# Fitting a Helical Minibinder to a Rho-Binding Antiterminator

A methionine stands out from a helix of the Rho-binding antiterminator of *Saccharospirillum* sp., a hydrophobic landmark with acidic residues on one side and a histidine and an arginine on the other. An 81-residue minibinder is modelled against this site. All structures and outcomes below are computed predictions, and none has been measured in a laboratory.

Target sequence: MAAYQILDCDLHDYLEIACMHRYDLLVELLSGEQFNARALTTYTAKGKGEYLVLEADAGQQEVRIDRLLAITPLNPKACFGRVTFKP

Starting binder: SSEARKREARQTLDAMRKLLVRQGERLLKKRSLKAYEEIMNRIEEFKEIVAYYRENVEDAEVLASIAEMEEFLDALFEALQ

This is the structural model for those sequences.
Amino acid sequence: MAAYQILDCDLHDYLEIACMHRYDLLVELLSGEQFNARALTTYTAKGKGEYLVLEADAGQQEVRIDRLLAITPLNPKACFGRVTFKP
Amino acid sequence: SSEARKREARQTLDAMRKLLVRQGERLLKKRSLKAYEEIMNRIEEFKEIVAYYRENVEDAEVLASIAEMEEFLDALFEALQ
């Protein structure tokens, strides 16, 4: 069932799924930066876009979703693999 | 901890609602087998997740929100038959 979700989901769906399961993610940014963080929630800042809220060892941080290159759940039983947000 | 579990449950229910809205809108627009299967698969998965939180959360407001989600999932499943 994981392959169906990966292939056919809206990119926002993957963010919500990651938050629901509280996945530990490898987060890749368009800048080339990579880090591990747990997905917590998303929110929309009026006039500024949508953000993914993450928990890293140093504390909570936020990434605007248009800055994401990819997310990869690190959990062994995750229902999707690496998902790219830009071609 | 009890407070961490409550926060976790609230965030999870919020994500479920957002996902169900998005997939429901997709189904209404496309009316495809693919969109139908996406939402049907989500309903089953969500029932398992909310059952976990129902058994692991004591907060009355969160339990009421879980019950509302469970009722909505049942109604949605019936509507899609």

The methionine is target M20, and it initially meets T12, A15, M16 and L19 of the binder's first helix and F46 of its second. Binder R22 and R26 form salt bridges with the acidic patch of target D10, D13 and E16. The target has its own R22, which contacts binder E8 and Q11.

## 1. L19I and R42I

As long as L19I and R42I are included, the binder is predicted to fall far short of the starting design. Binder L19 rests against target D13 and M20, while R42, in helix 2, grazes target I17. The mutant cannot be placed reliably, and neither mutation can be blamed alone.

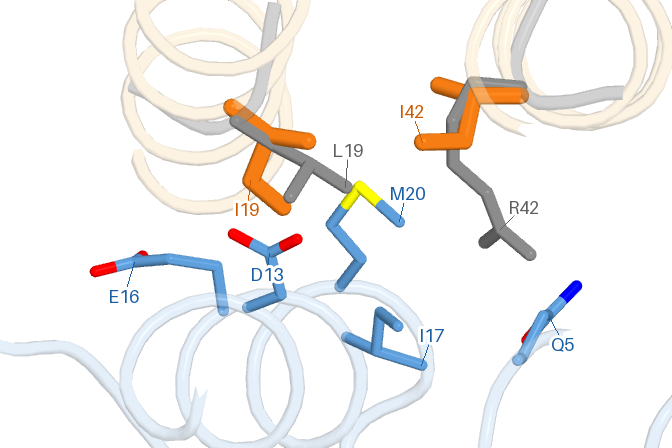
L19I and R42I on the earlier pose near target D13, I17 and M20, with old side chains gray, new ones orange and target residues blue. Only one of the repeated predictions is pictured each time, with dashes for its possible hydrogen bonds; a bond that most other predictions lack is treated as absent in the text.

## 2. R42H

Due to R42H, the modelled interaction is undermined. The arginine only brushes target I17, yet histidine leaves the docking uncertain. So light a contact hardly explains the loss, and the starting design remains the current lead.

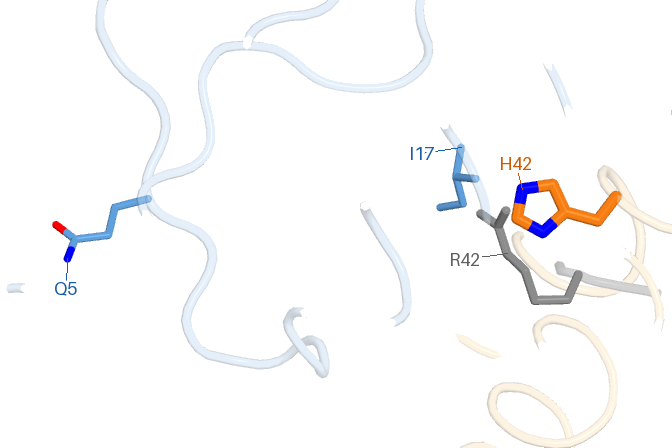
R42H with target Q5 and I17.

## 3. S32D and N41A

With S32D and N41A, predicted binding rises. Neither loop position 32 nor helix 2 position 41 holds a steady target contact before or after, so the contacts do not explain the gain. Both mutations are carried forward.

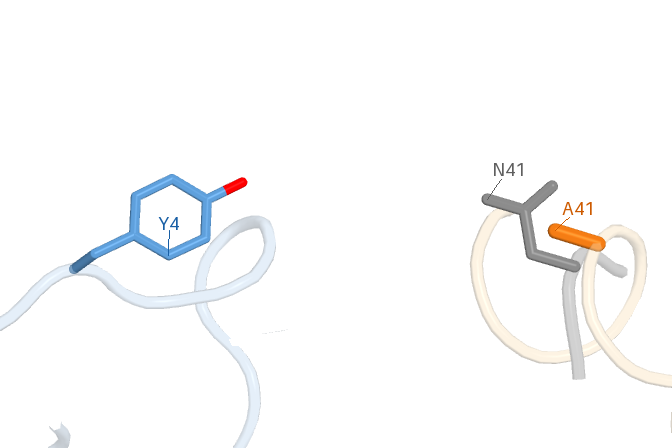
N41A with target Y4.

## 4. T12V

Provided it carries T12V, the binder is expected to outbind the current lead by a wide margin. In helix 1, threonine meets target M20, whereas valine meets target R22 as well. Binder Q11 also gains target L40, and L19 gains target I17. Exchanging a hydroxyl for a methyl probably suits the nonpolar methionine while preserving shape. The mutation is kept.

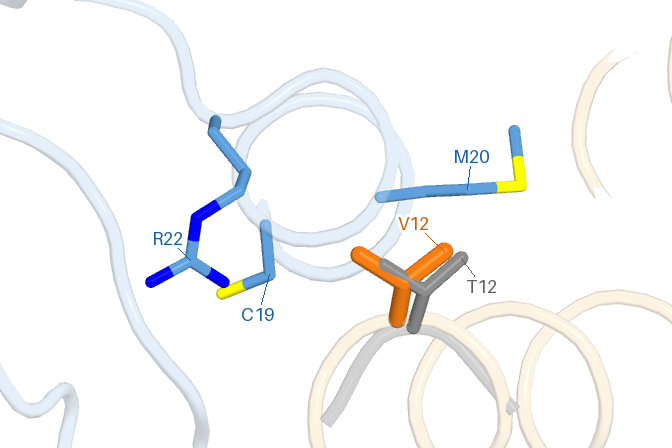
T12V with target C19, M20 and R22.

## 5. M16I

Owing to M16I, the predicted interaction is reinforced. Both side chains lie against target M20, but binder L19, a turn along helix 1, now adds contacts with target E16 and M20. The less flexible isoleucine may help settle this face, and it joins the current lead.

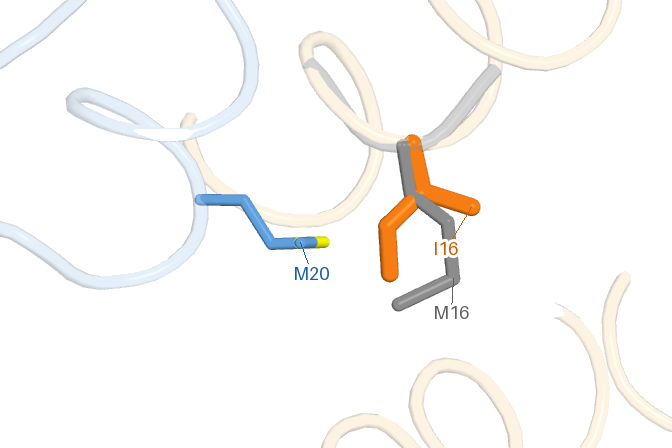
M16I with target M20.

## 6. E8L and R22M

When E8L and R22M are tried, computed binding drops sharply. In the current lead, binder E8 lies along target R22, while binder R22 leans on target H12 and forms a salt bridge with target E50. The mutant finds no dependable position, perhaps because helix 1 loses charges that complement the target.

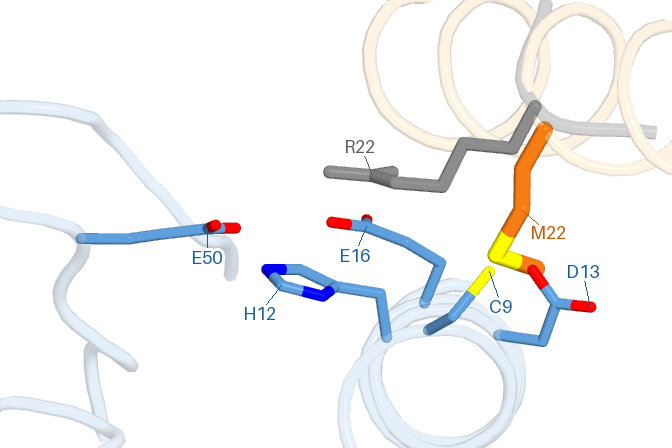
Binder R22M on the earlier pose, with target H12, D13, E16 and E50.

## 7. L19R

As long as L19R is present, the binder is predicted to underperform the current lead severely. Leucine spans target D13, E16, I17 and M20, whereas the arginine mutant has no clear placement. Despite the acids nearby, this position appears to need hydrophobic packing more than positive charge.

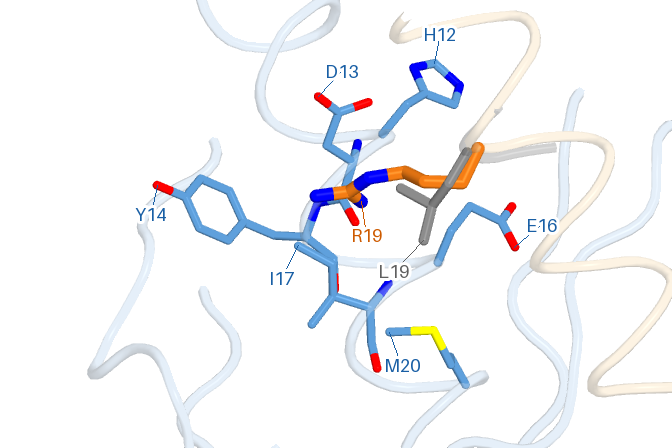
L19R on the earlier pose, with target D13, E16, I17 and M20.

## 8. D14Q

Due to D14Q, the modelled interaction is greatly weakened. The helix 1 aspartate skims target strand residues T41 and T42. Glutamine keeps no steady contact, and the binder shifts on the target. These marginal contacts leave the size of the loss unexplained.

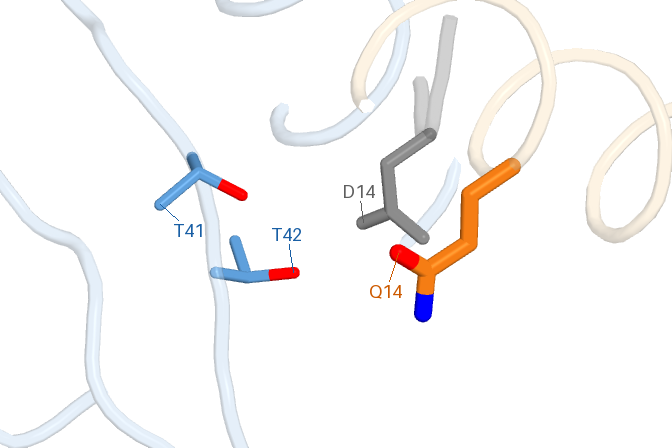
D14Q with target T41 and T42.

## 9. R22Y

With binder R22Y, predicted binding falls steeply. The arginine's contacts with target H12 and E50 give way to an uncertain arrangement. Tyrosine could stack on histidine but cannot supply a salt bridge, which suggests that charge matters here, consistent with the mutant containing R22M.

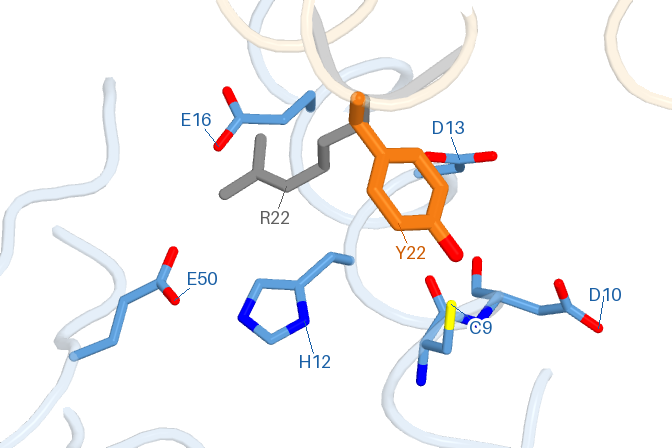
Binder R22Y on the earlier pose, with target H12, D13, E16 and E50.

## 10. E45L

A binder carrying E45L is expected to trail far behind the current lead. E45, in helix 2, hydrogen-bonds to target H21. Leucine cannot make that bond, which may be why no reliable complex emerges.

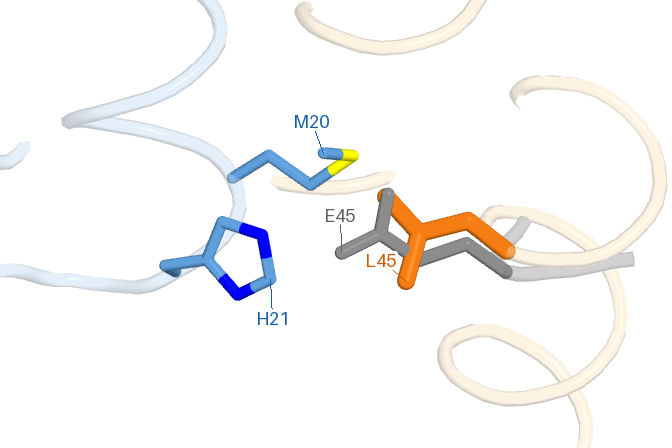
E45L on the earlier pose, with target M20 and H21.

## 11. E8A and E45Q

Through E8A and E45Q, the computed interaction is badly undermined. The glutamates that meet target R22 and H21 both become neutral, and the docking is unresolved. Glutamine can still hydrogen-bond, so charge may matter at position 45, but E8A could equally account for the loss.

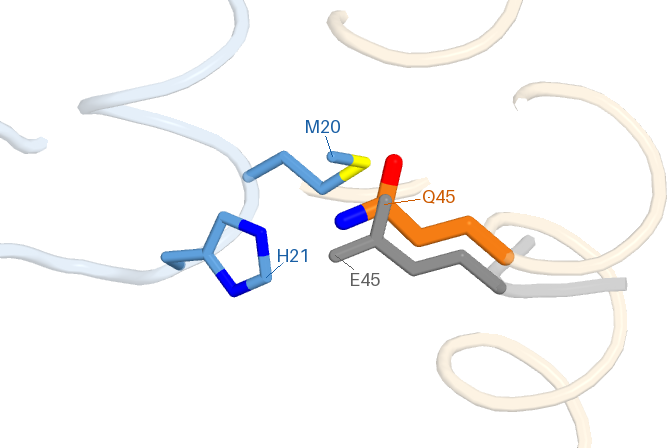
E45Q on the earlier pose, with target M20 and H21.

## 12. I49F and Y53D

When I49F and Y53D are introduced, modelled binding drops heavily. In helix 2, I49 sits against target M20 and Y53 lightly touches target R22. The mutant has no trustworthy placement. Crowding by phenylalanine is plausible, but cannot be separated from removal of the tyrosine.

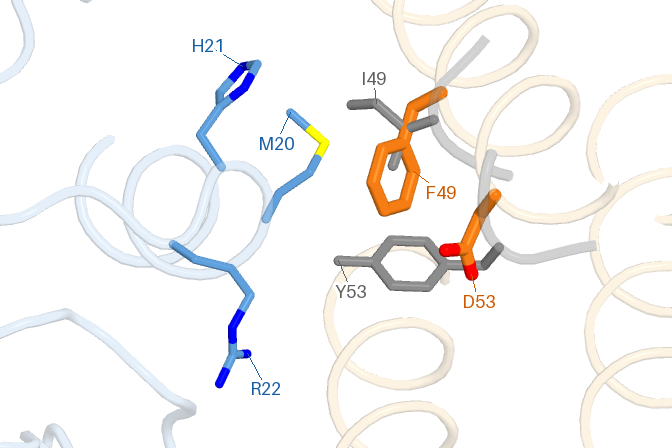
I49F and Y53D on the earlier pose, with target M20, H21 and R22.

## 13. Q11W and L19T

As long as Q11W and L19T are included, the binder is predicted to bind far more weakly than the current lead. Tryptophan retains glutamine's packing against target L40 and T41 but loses its hydrogen bond to target R22. Threonine keeps target M20 while giving up D13, E16 and I17. Binder V12 also loses target R22, and A15 trades target C19 for E16. Either mutation could be responsible.

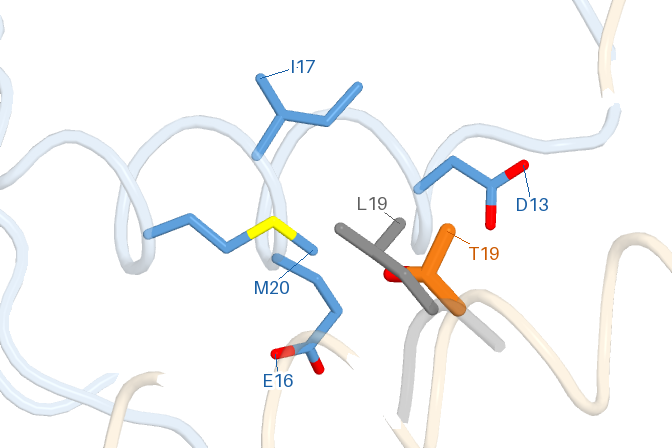
L19T with target D13, E16, I17 and M20.

## 14. E8R

Due to E8R, the predicted interaction is much weaker. The new arginine still lies along target R22, as glutamate does, but brings like charges together. Repulsion is the likely cause, and a preference for an acid here also fits the mutants containing E8L and E8A.

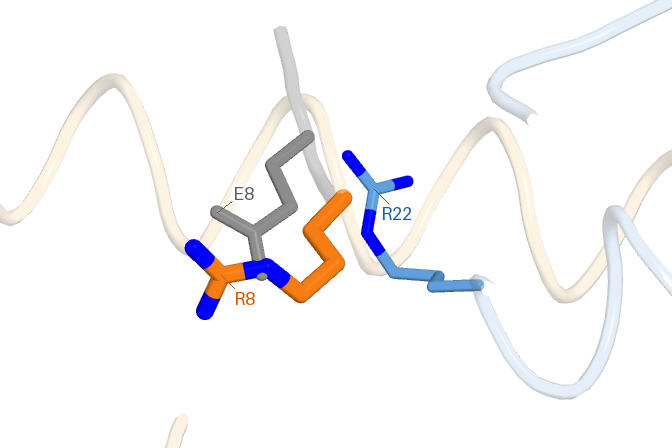
E8R with target R22.

## 15. V12Y

With V12Y, computed binding plunges. Valine fits against target M20 and R22, while the tyrosine mutant cannot be positioned with confidence. Together with T12V, this suggests a space suited to a small, nonpolar side chain.

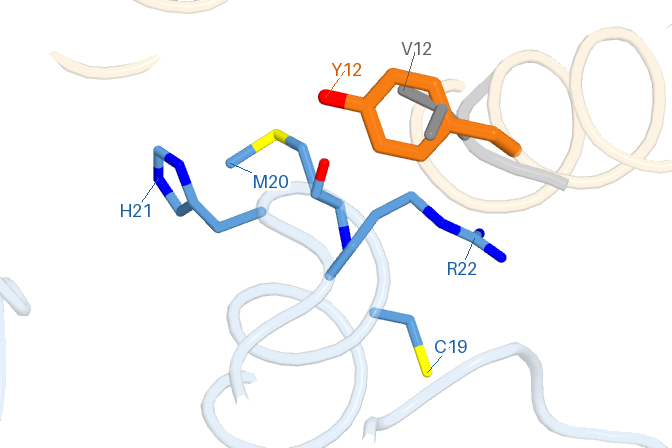
V12Y on the earlier pose, with target C19, M20, H21 and R22.

## 16. E38Y

With E38Y in place, the binder is expected to track the current lead closely. The helix 2 glutamate has no steady partner. Tyrosine reaches target C9, but binder L19 loses target E16, I17 and M20. These changes may cancel, and the mutation is not retained.

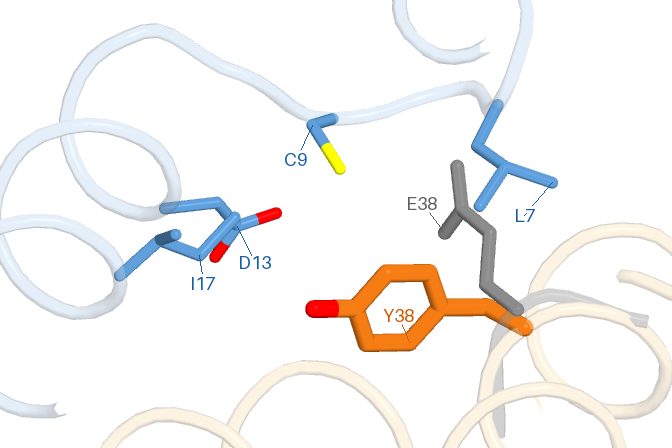
E38Y with target L7, C9, D13 and I17.

## 17. A15Y

Because of A15Y, the modelled interaction is severely undermined. Alanine holds helix 1 close to target C19 and M20, and with tyrosine no convincing complex forms. There is probably too little room for a ring.

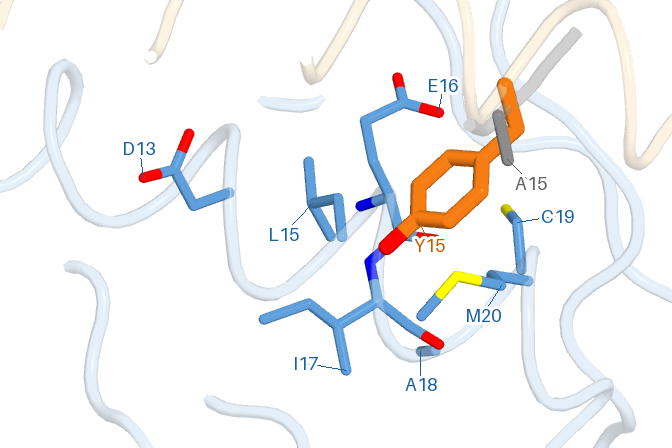
A15Y on the earlier pose, with target E16, C19 and M20.

## 18. F46A

When F46A is tried, predicted binding rises. Phenylalanine presses on target M20 from helix 2, whereas alanine scarcely reaches it. Binder L19 also loses target M20, but I49 gains target H21. Removing the ring may let the second helix seat more comfortably, and the mutation is kept.

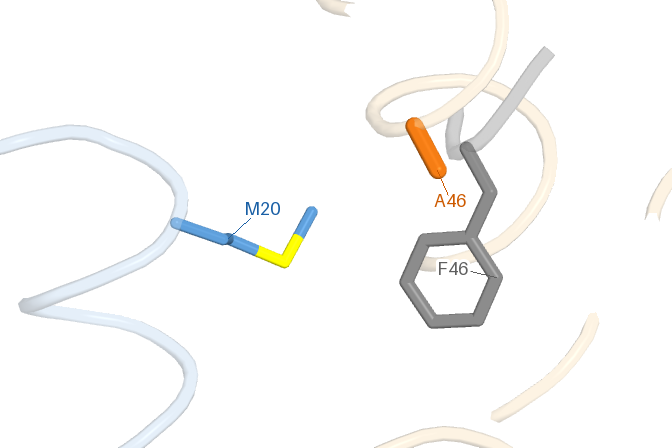
F46A with target M20.

## What the target asks of a binder

The best design combines T12V, M16I, S32D, N41A and F46A. Its interface is modelled with confidence, and it is predicted to bind far better than the starting design.

Final binder: SSEARKREARQVLDAIRKLLVRQGERLLKKRDLKAYEEIMARIEEAKEIVAYYRENVEDAEVLASIAEMEEFLDALFEALQ

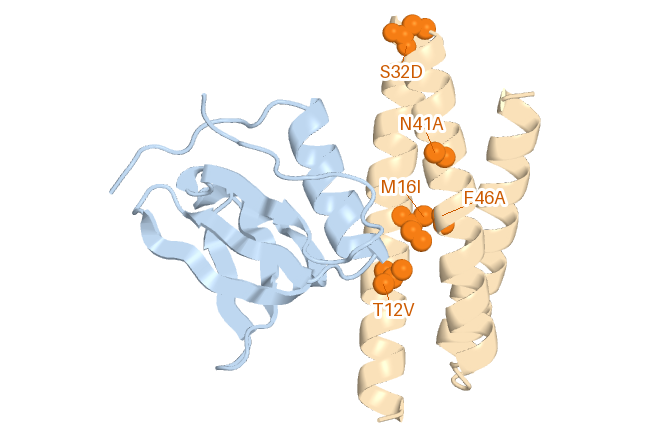
The final complex, with the target pale blue, the binder pale orange and side chains that differ from the start as orange spheres.

The predictions favor compact hydrophobic side chains around target M20, supplied by binder V12, A15, I16 and I49, with alanine preferred to phenylalanine at position 46. Beside them, leucine at position 19 covers target D13, E16 and I17, and binder R42 also rests against I17.

Around this core, they favor complementary polar groups. Binder E8 forms a salt bridge with target R22, Q11 hydrogen-bonds to the same arginine, E45 to target H21, and K18 to target T42. At the acidic patch, binder R22 pairs with target D13, and R26 with target D10 and D13.

On the binder, the predictions argue against tyrosine-sized rings at positions 12 and 15, positive charge at 8 and 19, and uncharged replacements for R22 or E45. They also favor keeping D14 and R42, where even lightly touching side chains are costly to exchange.